# Reading an antibody interface with a Streptomyces peptidoglycan binding-like protein

Target sequence: MLTGGTLVAALVLAGAPALATPQHSAAQPVRAVTHGSVDVCNFTKSRPTLKLGSSGSAVRQAQCYLNHSLTGRDLAVDGQFGPVTQQATLRFQQCAGIGVDGVVAAQTWSFLVFWGNSTAFVC

Starting antibody Fv: VH: DVQLQESGPSLVKPSQTLSLTCSVTGDSITRNIVSWIRKFPGNRLEYMGFVLSEGSTHYNPSLKSRISITRDTSKNQYYLDLNSVTTEDTATYYCANRQKDYWGQGTLVTVSA VL: DIVLTQSPATLSVTPGNSVSLSCRASQSVSKNLHWYQQKSHESPRLLIKYASTLESGIPSRFSGSGSGTDFTLSINSVETEDFGMYFCQQRLTLTETFGGGTKLEIK

Predicted starting complex, target first:
């Protein structure tokens, strides 16, 4: 139950894992996409290929990014890549102008990280 | 099918703003994502940025402090503004769709005193 | 940025012969690599998308292969209209990058 390492605020600058805390950086400027210590989604840094039927922390990560990237989208961040998550992935891919296949692979991960941490929606 | 065409001045003085228009025709229902790319003397291509159909933008970090890409969806026009130009901004400027299967004809812009 | 290195810089060929053009990425781009032709005084023309998919309207003598970091554009039996510049491009990342080009010229 007790796990060290997540407390956040800082990392933002110095996070611990247990408490799944947010990053501790100063307010993020819109100017740069953050790919480091400041990420609005903190389930995992893993980037496996995700598709219908996938499960786990990486699915939670993608669901979190989709929720931050799409207006009117409020996926359950449940780690289950079901039809609703696939539909959100297709919508994201179409609106972001990338390959539209409902699969989260390297390109879609790259775009999810950017748009998920942006102050704007892709659609 | 989609057609894109660049327009704007062919000569700009250093320190001024380079302003170009991309006019898009062909498919009035298509949600357009427009990219700007330039080709320098010596054949180097550089991605400059894009604007999504919803207005959100991405810019090449090398240009971020100087570039603005905007749109007027009622005119189906997309605009490039590049501030504080130098002679190193001399290039042929292209607009293209996101997938790059349609490009404008390109417009040469010379930055010279 | 992902650097794309094209080789050779110039390739001289007699029409009828076949050629291969190389593009190497500084890190994996998976299949997110595209090929363009640009003839003098023209816009770039998309030939191959996603490493190996031939764009509609492009002659079947063009083909692409590769994944990850090493990619090849092949032209089987070069025709006189094929001379010009060839560029590779990656779109894995938002900051798209292009290779330096290969000039295909008549021998």
């Amino acid at each position: 139950m007790l796990t060290g390492g997540t407390l956040v605020a800082a990392l933002v600058l110095a996070g611990a894992p247990a408490l799944a805390t947010p990053q501790h950086s100063a307010a993020q400027p819109v100017r740069a996409v953050t790919h480091g210590s400041v990420d609005v989604c903190n389930f995992t840094k893993s980037r496996p290929t995700l598709k219908l039927g996938s499960s786990g922390s990486a699915v939670r990560q993608a669901q979190c990014y989709l929720n931050h990237s799409l207006t009117g989208r409020d996926l359950a961040v449940d780690g289950q890549f079901g039809p609703v998550t696939q539909q959100a992935t297709l919508r994201f891919q179409q609106c972001a102008g990338i390959g539209v296949d409902g699969v989260v692979a390297a390109q879609t991960w790259s775009f999810l990280v950017f748009w998920g941490n942006s102050t704007a929606f892709v659609c | 099918d989609v057609q894109l065409q660049e327009s704007g001045p062919s000569l700009v003085k250093p320190s001024q703003t380079l302003s170009l228009t991309c006019s898009v025709t062909g498919d009035s229902i298509t949600r357009n994502i427009v990219s700007w790319i330039r080709k320098f003397p010596g054949n180097r291509l550089e991605y400059m940025g894009f604007v999504l159909s919803e207005g959100s933008t991405h810019y090449n970090p090398s240009l971020k402090s100087r570039i603005s890409i905007t749109r007027d969806t009622s005119k189906n026009q997309y605009y490039l503004d590049l501030n504080s130009v130098t002679t190193e901004d001399t290039a042929t400027y292209y607009c293209a769709n996101r997938q790059k299967d349609y490009w404008g004809q390109g417009t040469l812009v010379t930055v010279s005193a | 940025d992902i650097v794309l290195t094209q080789s050779p810089a110039t390739l001289s060929v007699t029409p009828g012969n076949s050629v291969s053009l190389s593009c190497r990425a500084s890190q994996s781009v998976s299949k997110n690599l595209h090929w363009y032709q640009q003839k003098s005084h023209e816009s770039p023309r998309l030939l191959i998308k996603y490493a190996s998919t031939l764009e509609s309207g492009i002659p079947s003598r063009f083909s692409g292969s590769g994944s990850g970091t090493d990619f090849t554009l092949s032209i089987n039996s070069v025709e006189t209209e094929d001379f010009g510049m060839y560029f590779c491009q990656q779109r894995l990342t938002l900051t798209e990058t292009f290779g330096g080009g290969t000039k295909l010229e008549i021998k």

The target was a peptidoglycan binding-like domain-containing protein from Streptomyces, possibly a single domain of it. The site comprised a helix bearing Q107, S110, F111, F114 and W115, a helix end and loop spanning Q93 to V100, and the tail from A120 to C123. At the start, VH CDR-H2 lay against W115 and the tail, while VL CDR-L3 followed the helix from A106 to F114.

Antibody residues carry VH or VL, and unprefixed residues belong to the target. Numbering is sequential along each chain. All structures and effects on binding described here came from computational prediction, not from laboratory measurement. Each candidate was built on, and compared with, the best design so far, called the reference.

## VH T57V+R98F

In the starting design, VH T57 grazed W115 and VH R98 rested on G97. The candidate with valine and phenylalanine in their places came out ahead in the prediction and became the reference.

VH F98 reached I98 and F111 as well as G97, while VH V57 only brushed F114 and W115. An aromatic ring plausibly suited this nonpolar patch better than a charged group, although neither replacement was tested alone.

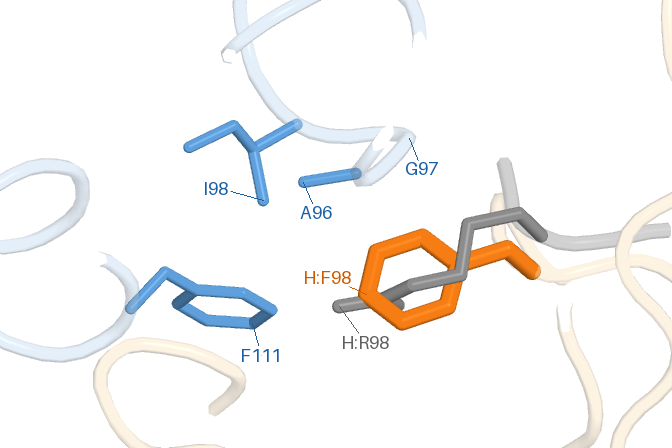
VH R98F beside A96, G97, I98 and F111, with the old side chain gray, the new one orange and target residues blue. The close-ups each come from a single predicted structure, whose polar contacts are dashed; only those that persist from model to model count as bonds in the text.

## VH V57T + VL R91T+T93N

VH V57, at the fringe of F114 and W115, reverted to threonine. VL R91 had hydrogen-bonded to Q107 through its backbone, and VL T93 had lightly touched S110 and F111. The combination was computed to be strongly unfavorable.

No reliable pose emerged, so contacts could not explain the loss or single out a replacement.

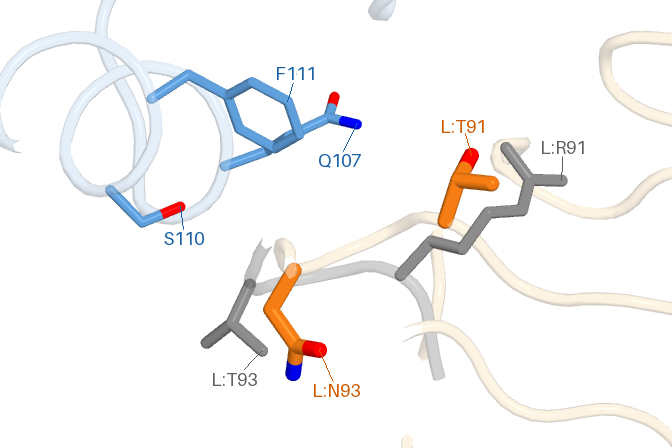
VL R91T+T93N with Q107, S110 and F111.

## VH I33V+F50Y+S56R

VH I33 had skimmed C95, A96 and G97. VH F50 and VH S56 had both pressed against W115, with the serine also hydrogen-bonding to the F121 backbone. This candidate fell far behind the reference in the prediction.

Its placement on the target was uncertain. A long arginine or an added hydroxyl might have crowded W115, but that remained conjecture.

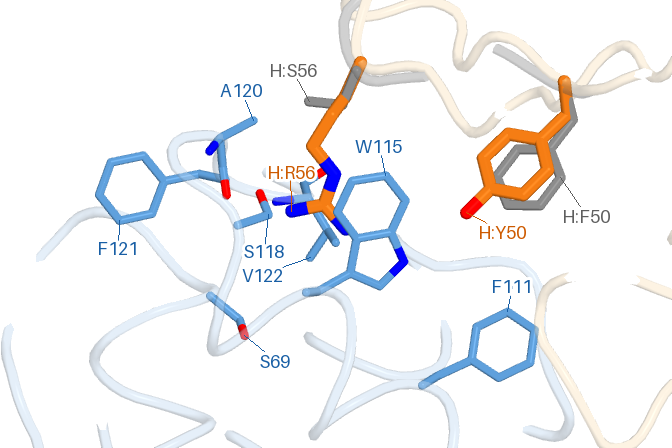
VH F50Y+S56R, overlaid on the reference pose, with target residues including F111, W115, F121 and V122.

## VH S56Y

Here only VH S56, the small residue against W115 and the F121 backbone, was changed. Tyrosine was expected to reduce affinity sharply.

The antibody adopted a different pose, in which VH Y56 contacted and hydrogen-bonded to S110. The ring probably could not fit where serine had sat, and a new hydrogen bond elsewhere did not make up for leaving the original arrangement.

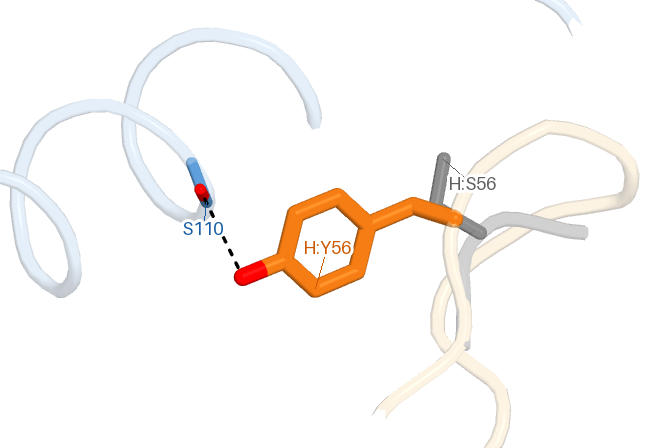
VH S56Y with S110, the reference superposed on the candidate's pose.

## VH E54D + VL Y50N

VH E54 had leaned on C123, and VL Y50 had made marginal contact with G99. Shortening both gave a candidate that was far inferior by the score.

The model could not settle on a pose. Even a conservative replacement paired with a peripheral one could thus be costly, though the contacts did not reveal why.

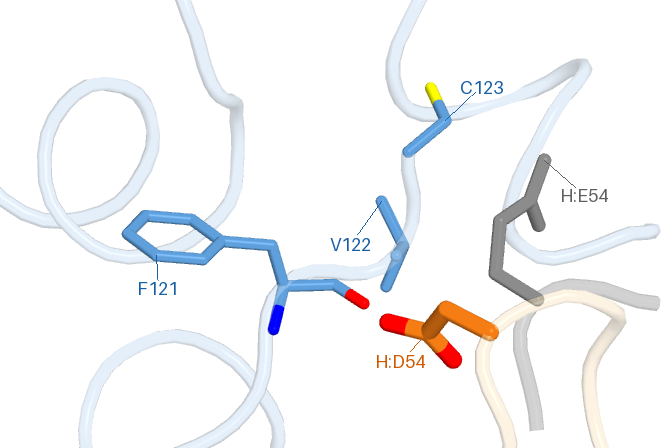
VH E54D, overlaid on the reference pose, with F121, V122 and C123.

## VL R91F+T93N+L94P

Within CDR-L3, VL R91 had supplied the backbone bond to Q107, VL T93 had brushed S110 and F111, and VL L94 had nestled among F111, F114 and W115. Together, the replacements were computed to be unfavorable.

VL F91 kept the backbone bond and added contact with F111, while VL N93 stayed peripheral. The pose shifted, VL P94 fell short of W115, and VH E54 left C123. Proline may have constrained the loop awkwardly, but its share could not be separated.

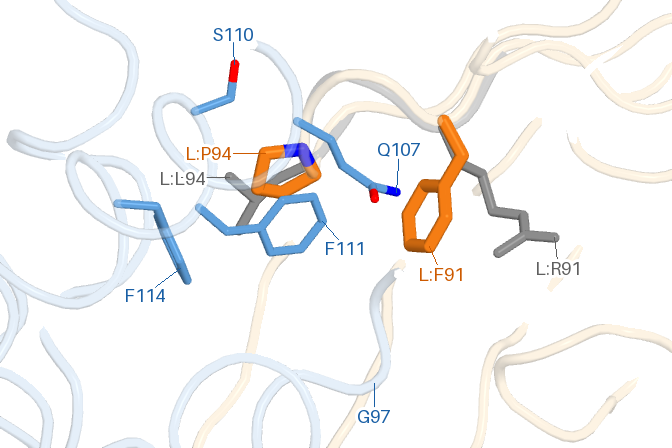
VL R91F+L94P with G97, Q107, S110, F111 and F114.

## VH E54N

VH E54, the glutamate lying against C123, became asparagine. This replacement was expected to enhance affinity and was carried into the new reference.

VH N54 hydrogen-bonded to the backbone of F121 and V122. An amide can donate hydrogen bonds as well as accept them, whereas a carboxylate only accepts, so the neutral side chain was likely a better partner for the tail's main chain.

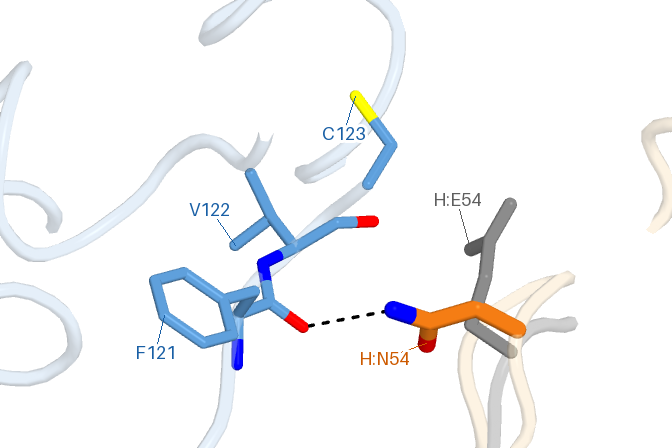
VH E54N beside F121, V122 and C123.

## VH H58F

VH H58 had sat against F114. With phenylalanine there, the candidate came out behind in the prediction.

The new ring still met F114, but the pose moved, separating VH F98 from I98 and VL L94 from W115. The cost may have come from that wider rearrangement, since the local contact survived.

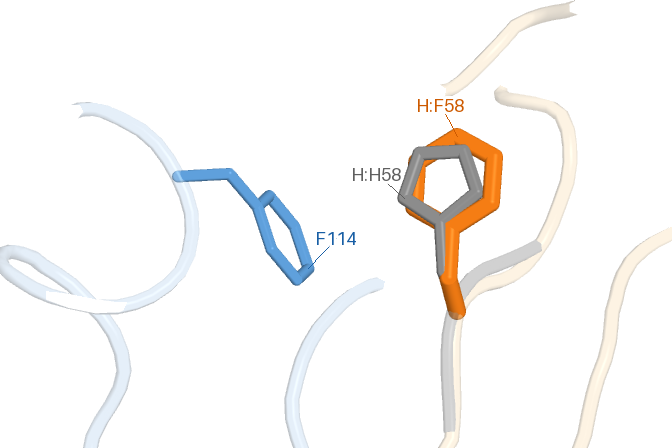
VH H58F with F114, the reference superposed on the candidate's pose.

## VL L94Y

Tyrosine replaced VL L94, the leucine contacting F111, F114 and W115. By the score, the result was markedly inferior.

VL Y94 retained F111 and F114 but not W115. In the shifted pose VH Q99 gained G97, while VH L52 lost A96 and VH F98 lost G97 and I98. The larger side chain seemed to lever VH away from its earlier seat.

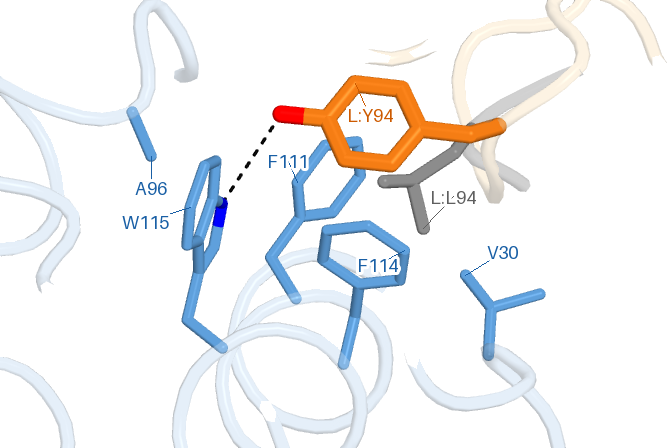
VL L94Y with target residues including A96, F111, F114 and W115.

## VH S53R+S56A+H58F

VH S53 had made no consistent contact, VH S56 had engaged W115 and the F121 backbone, and VH H58 had rested on F114. The candidate came out about level in the prediction, so the reference stood.

VH R53 hydrogen-bonded to the Q94 backbone, VH A56 kept W115 without the bond to F121, and VH F58 stayed on F114. A shift in pose removed VH F98 from G97, I98 and F111. Since VH H58F alone had been unfavorable, its companions apparently compensated, perhaps through the new hydrogen bond.

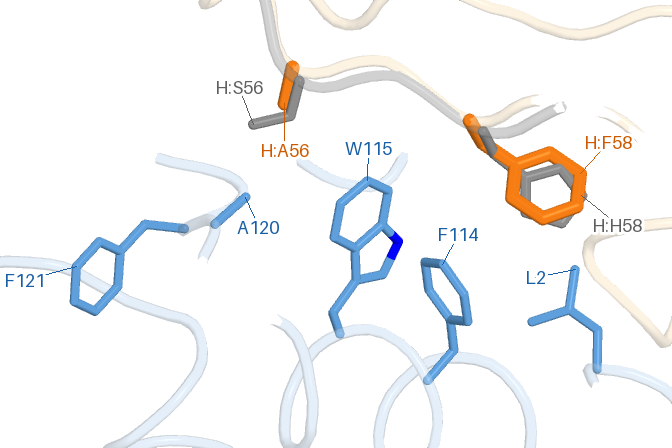
VH S56A+H58F with target residues including F114, W115, A120 and F121.

## VH I33P + VL T93V+L94T

VH I33 had lightly touched Q94 through G97, VL T93 had bordered S110 and F111, and VL L94 had occupied the aromatic cluster of F111, F114 and W115. This set was expected to reduce affinity.

VH P33 made no stable contact, VL V93 remained marginal, and VL T94 held only F111 and F114. As the pose moved, VH F98 exchanged I98 and F111 for A96. A hydroxyl among aromatic rings or a proline in CDR-H1 could each have contributed.

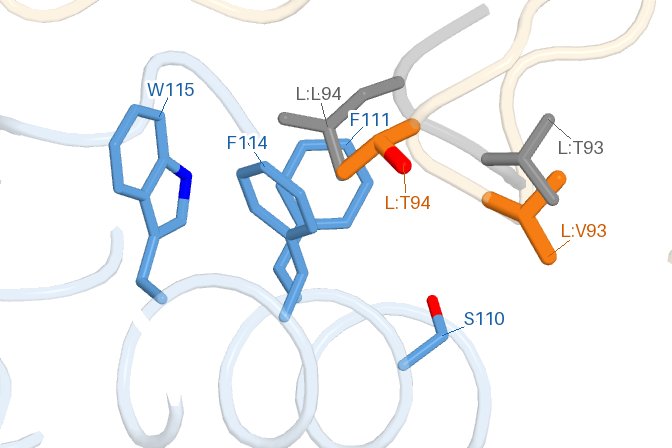
VL T93V+L94T with S110, F111, F114 and W115.

## VH R31P+S53R+N54Y

VH R31 had grazed Q94 and C95, VH S53 had lacked a regular partner, and VH N54 had hydrogen-bonded to the tail's backbone. The candidate was superior by the score and took over as the reference.

VH Y54 lay along F121, V122 and C123, whereas VH P31 and VH R53 made no persistent contact. The pose shifted: VH N32 settled against Q94 and bonded to its backbone, VH I33 closed onto G97, and VH F98 left G97, I98 and F111. Broad aromatic contact with the tail plausibly outweighed the lost hydrogen bonds, but the other replacements might have helped by shaping the loops.

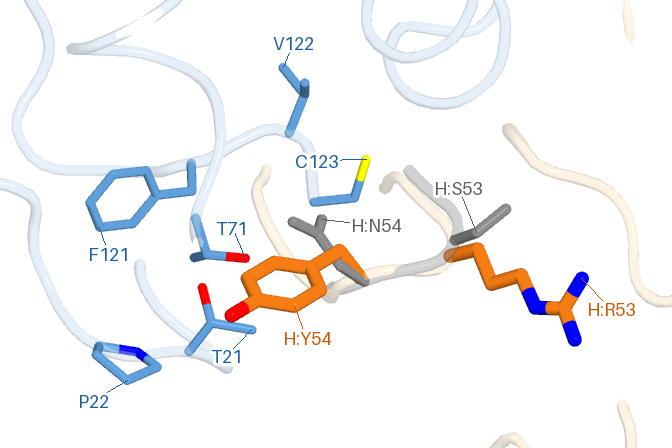
VH S53R+N54Y with target residues including T71, F121, V122 and C123.

## VH I33F+H58Y + VL R91M

In this reference, VH I33 contacted G97, VH H58 contacted F114, and the VL R91 backbone bonded to Q107. Replacing all three was computed to be highly unfavorable.

VH F33 spread across C95, A96 and G97, while VH Y58 and VL M91 preserved the old contacts. With the pose displaced, VH F98 regained G97 and F111, and VH D81 hydrogen-bonded to H24. However, packing was lost between VH N32 and Q94, VH L52 and A96, and VH Y54 and F121. The added bulk may have disturbed contacts that mattered more than those it created.

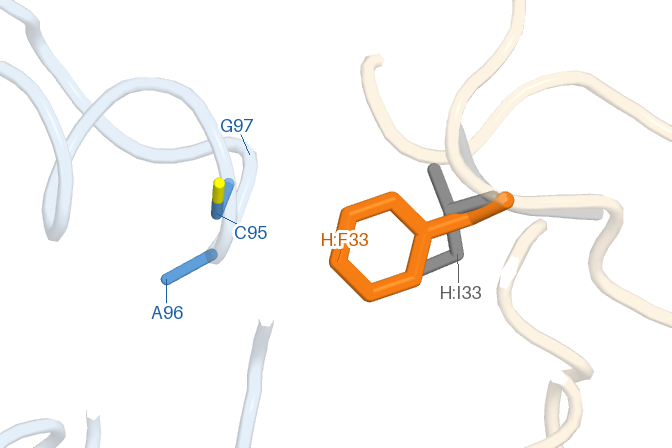
VH I33F beside C95, A96 and G97.

## VL L94V

VL L94, still against F111, F114 and W115, was trimmed to valine. Predicted affinity was essentially unchanged, and the reference kept leucine.

VL V94 held F111 and F114 but lost W115, and VL L92 no longer rested on Q107. Reaching W115 from this position therefore appeared dispensable, which made its loss an unlikely sole explanation for the earlier proline, tyrosine and threonine results.

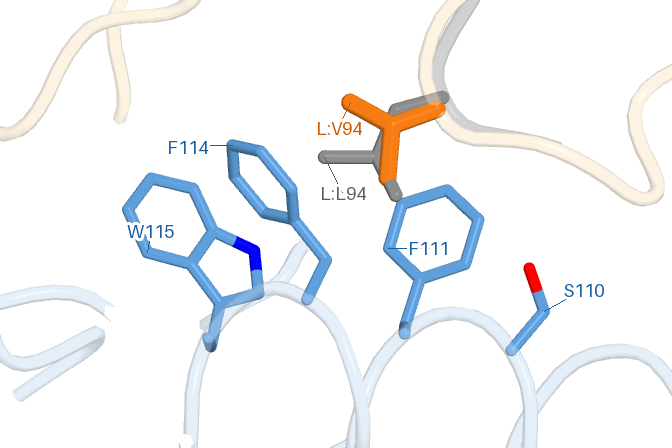
VL L94V with S110, F111, F114 and W115.

## VH L52R

VH L52 had bridged A96, W115 and V122. Arginine put the candidate far behind in the prediction.

There was no dependable pose to inspect. The leucine had occupied a nonpolar junction between the parts of the site, where a long, charged side chain would probably have been hard to bury.

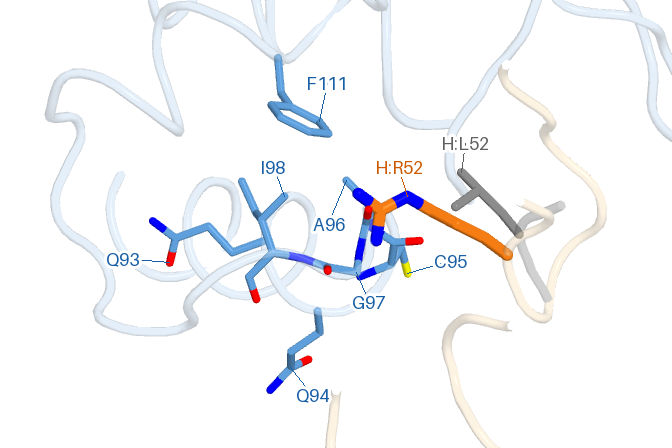
VH L52R, overlaid on the reference pose, with Q93 through I98 and F111.

## The final design and the target's preferences

The best design was the candidate made by VH R31P+S53R+N54Y, with this sequence: VH: DVQLQESGPSLVKPSQTLSLTCSVTGDSITPNIVSWIRKFPGNRLEYMGFVLRYGSVHYNPSLKSRISITRDTSKNQYYLDLNSVTTEDTATYYCANFQKDYWGQGTLVTVSA VL: DIVLTQSPATLSVTPGNSVSLSCRASQSVSKNLHWYQQKSHESPRLLIKYASTLESGIPSRFSGSGSGTDFTLSINSVETEDFGMYFCQQRLTLTETFGGGTKLEIK

Relative to the start, it carried VH R31P+S53R+E54Y+T57V+R98F and an unchanged VL. It came out far ahead of the start in the prediction, with a confidently modelled interface. VH Q99, though never replaced, now lay on G97 and hydrogen-bonded to the backbone of Q93, Q94 and I98.

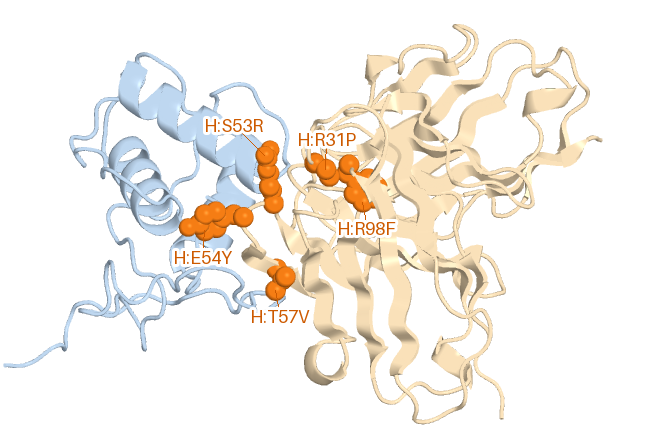
The final complex, with the target pale blue, the antibody pale orange and side chains that differ from the start as orange spheres.

The predictions favored a nonpolar core, with VH F50 and VH L52 on W115, histidine at VH 58 against F114, and a modest aliphatic residue, leucine or valine, at VL 94 against F111 and F114. Toward the tail they favored a small residue at VH 56 and a neutral one at VH 54, either asparagine for backbone bonding or, in the best combination, tyrosine for packing. Polar anchors came from the amides of VH N32 and VH Q99 and the backbones of VL R91 and VL L92. Phenylalanine at VH 98 arrived in a favorable pair, but its early contacts did not persist.

The predictions argued against arginine at VH 52, bulky residues at VH 56 or VL 94, and phenylalanine alone at VH 58. Around this aromatic helix, they favored side chains that fitted the available space over simply adding more rings.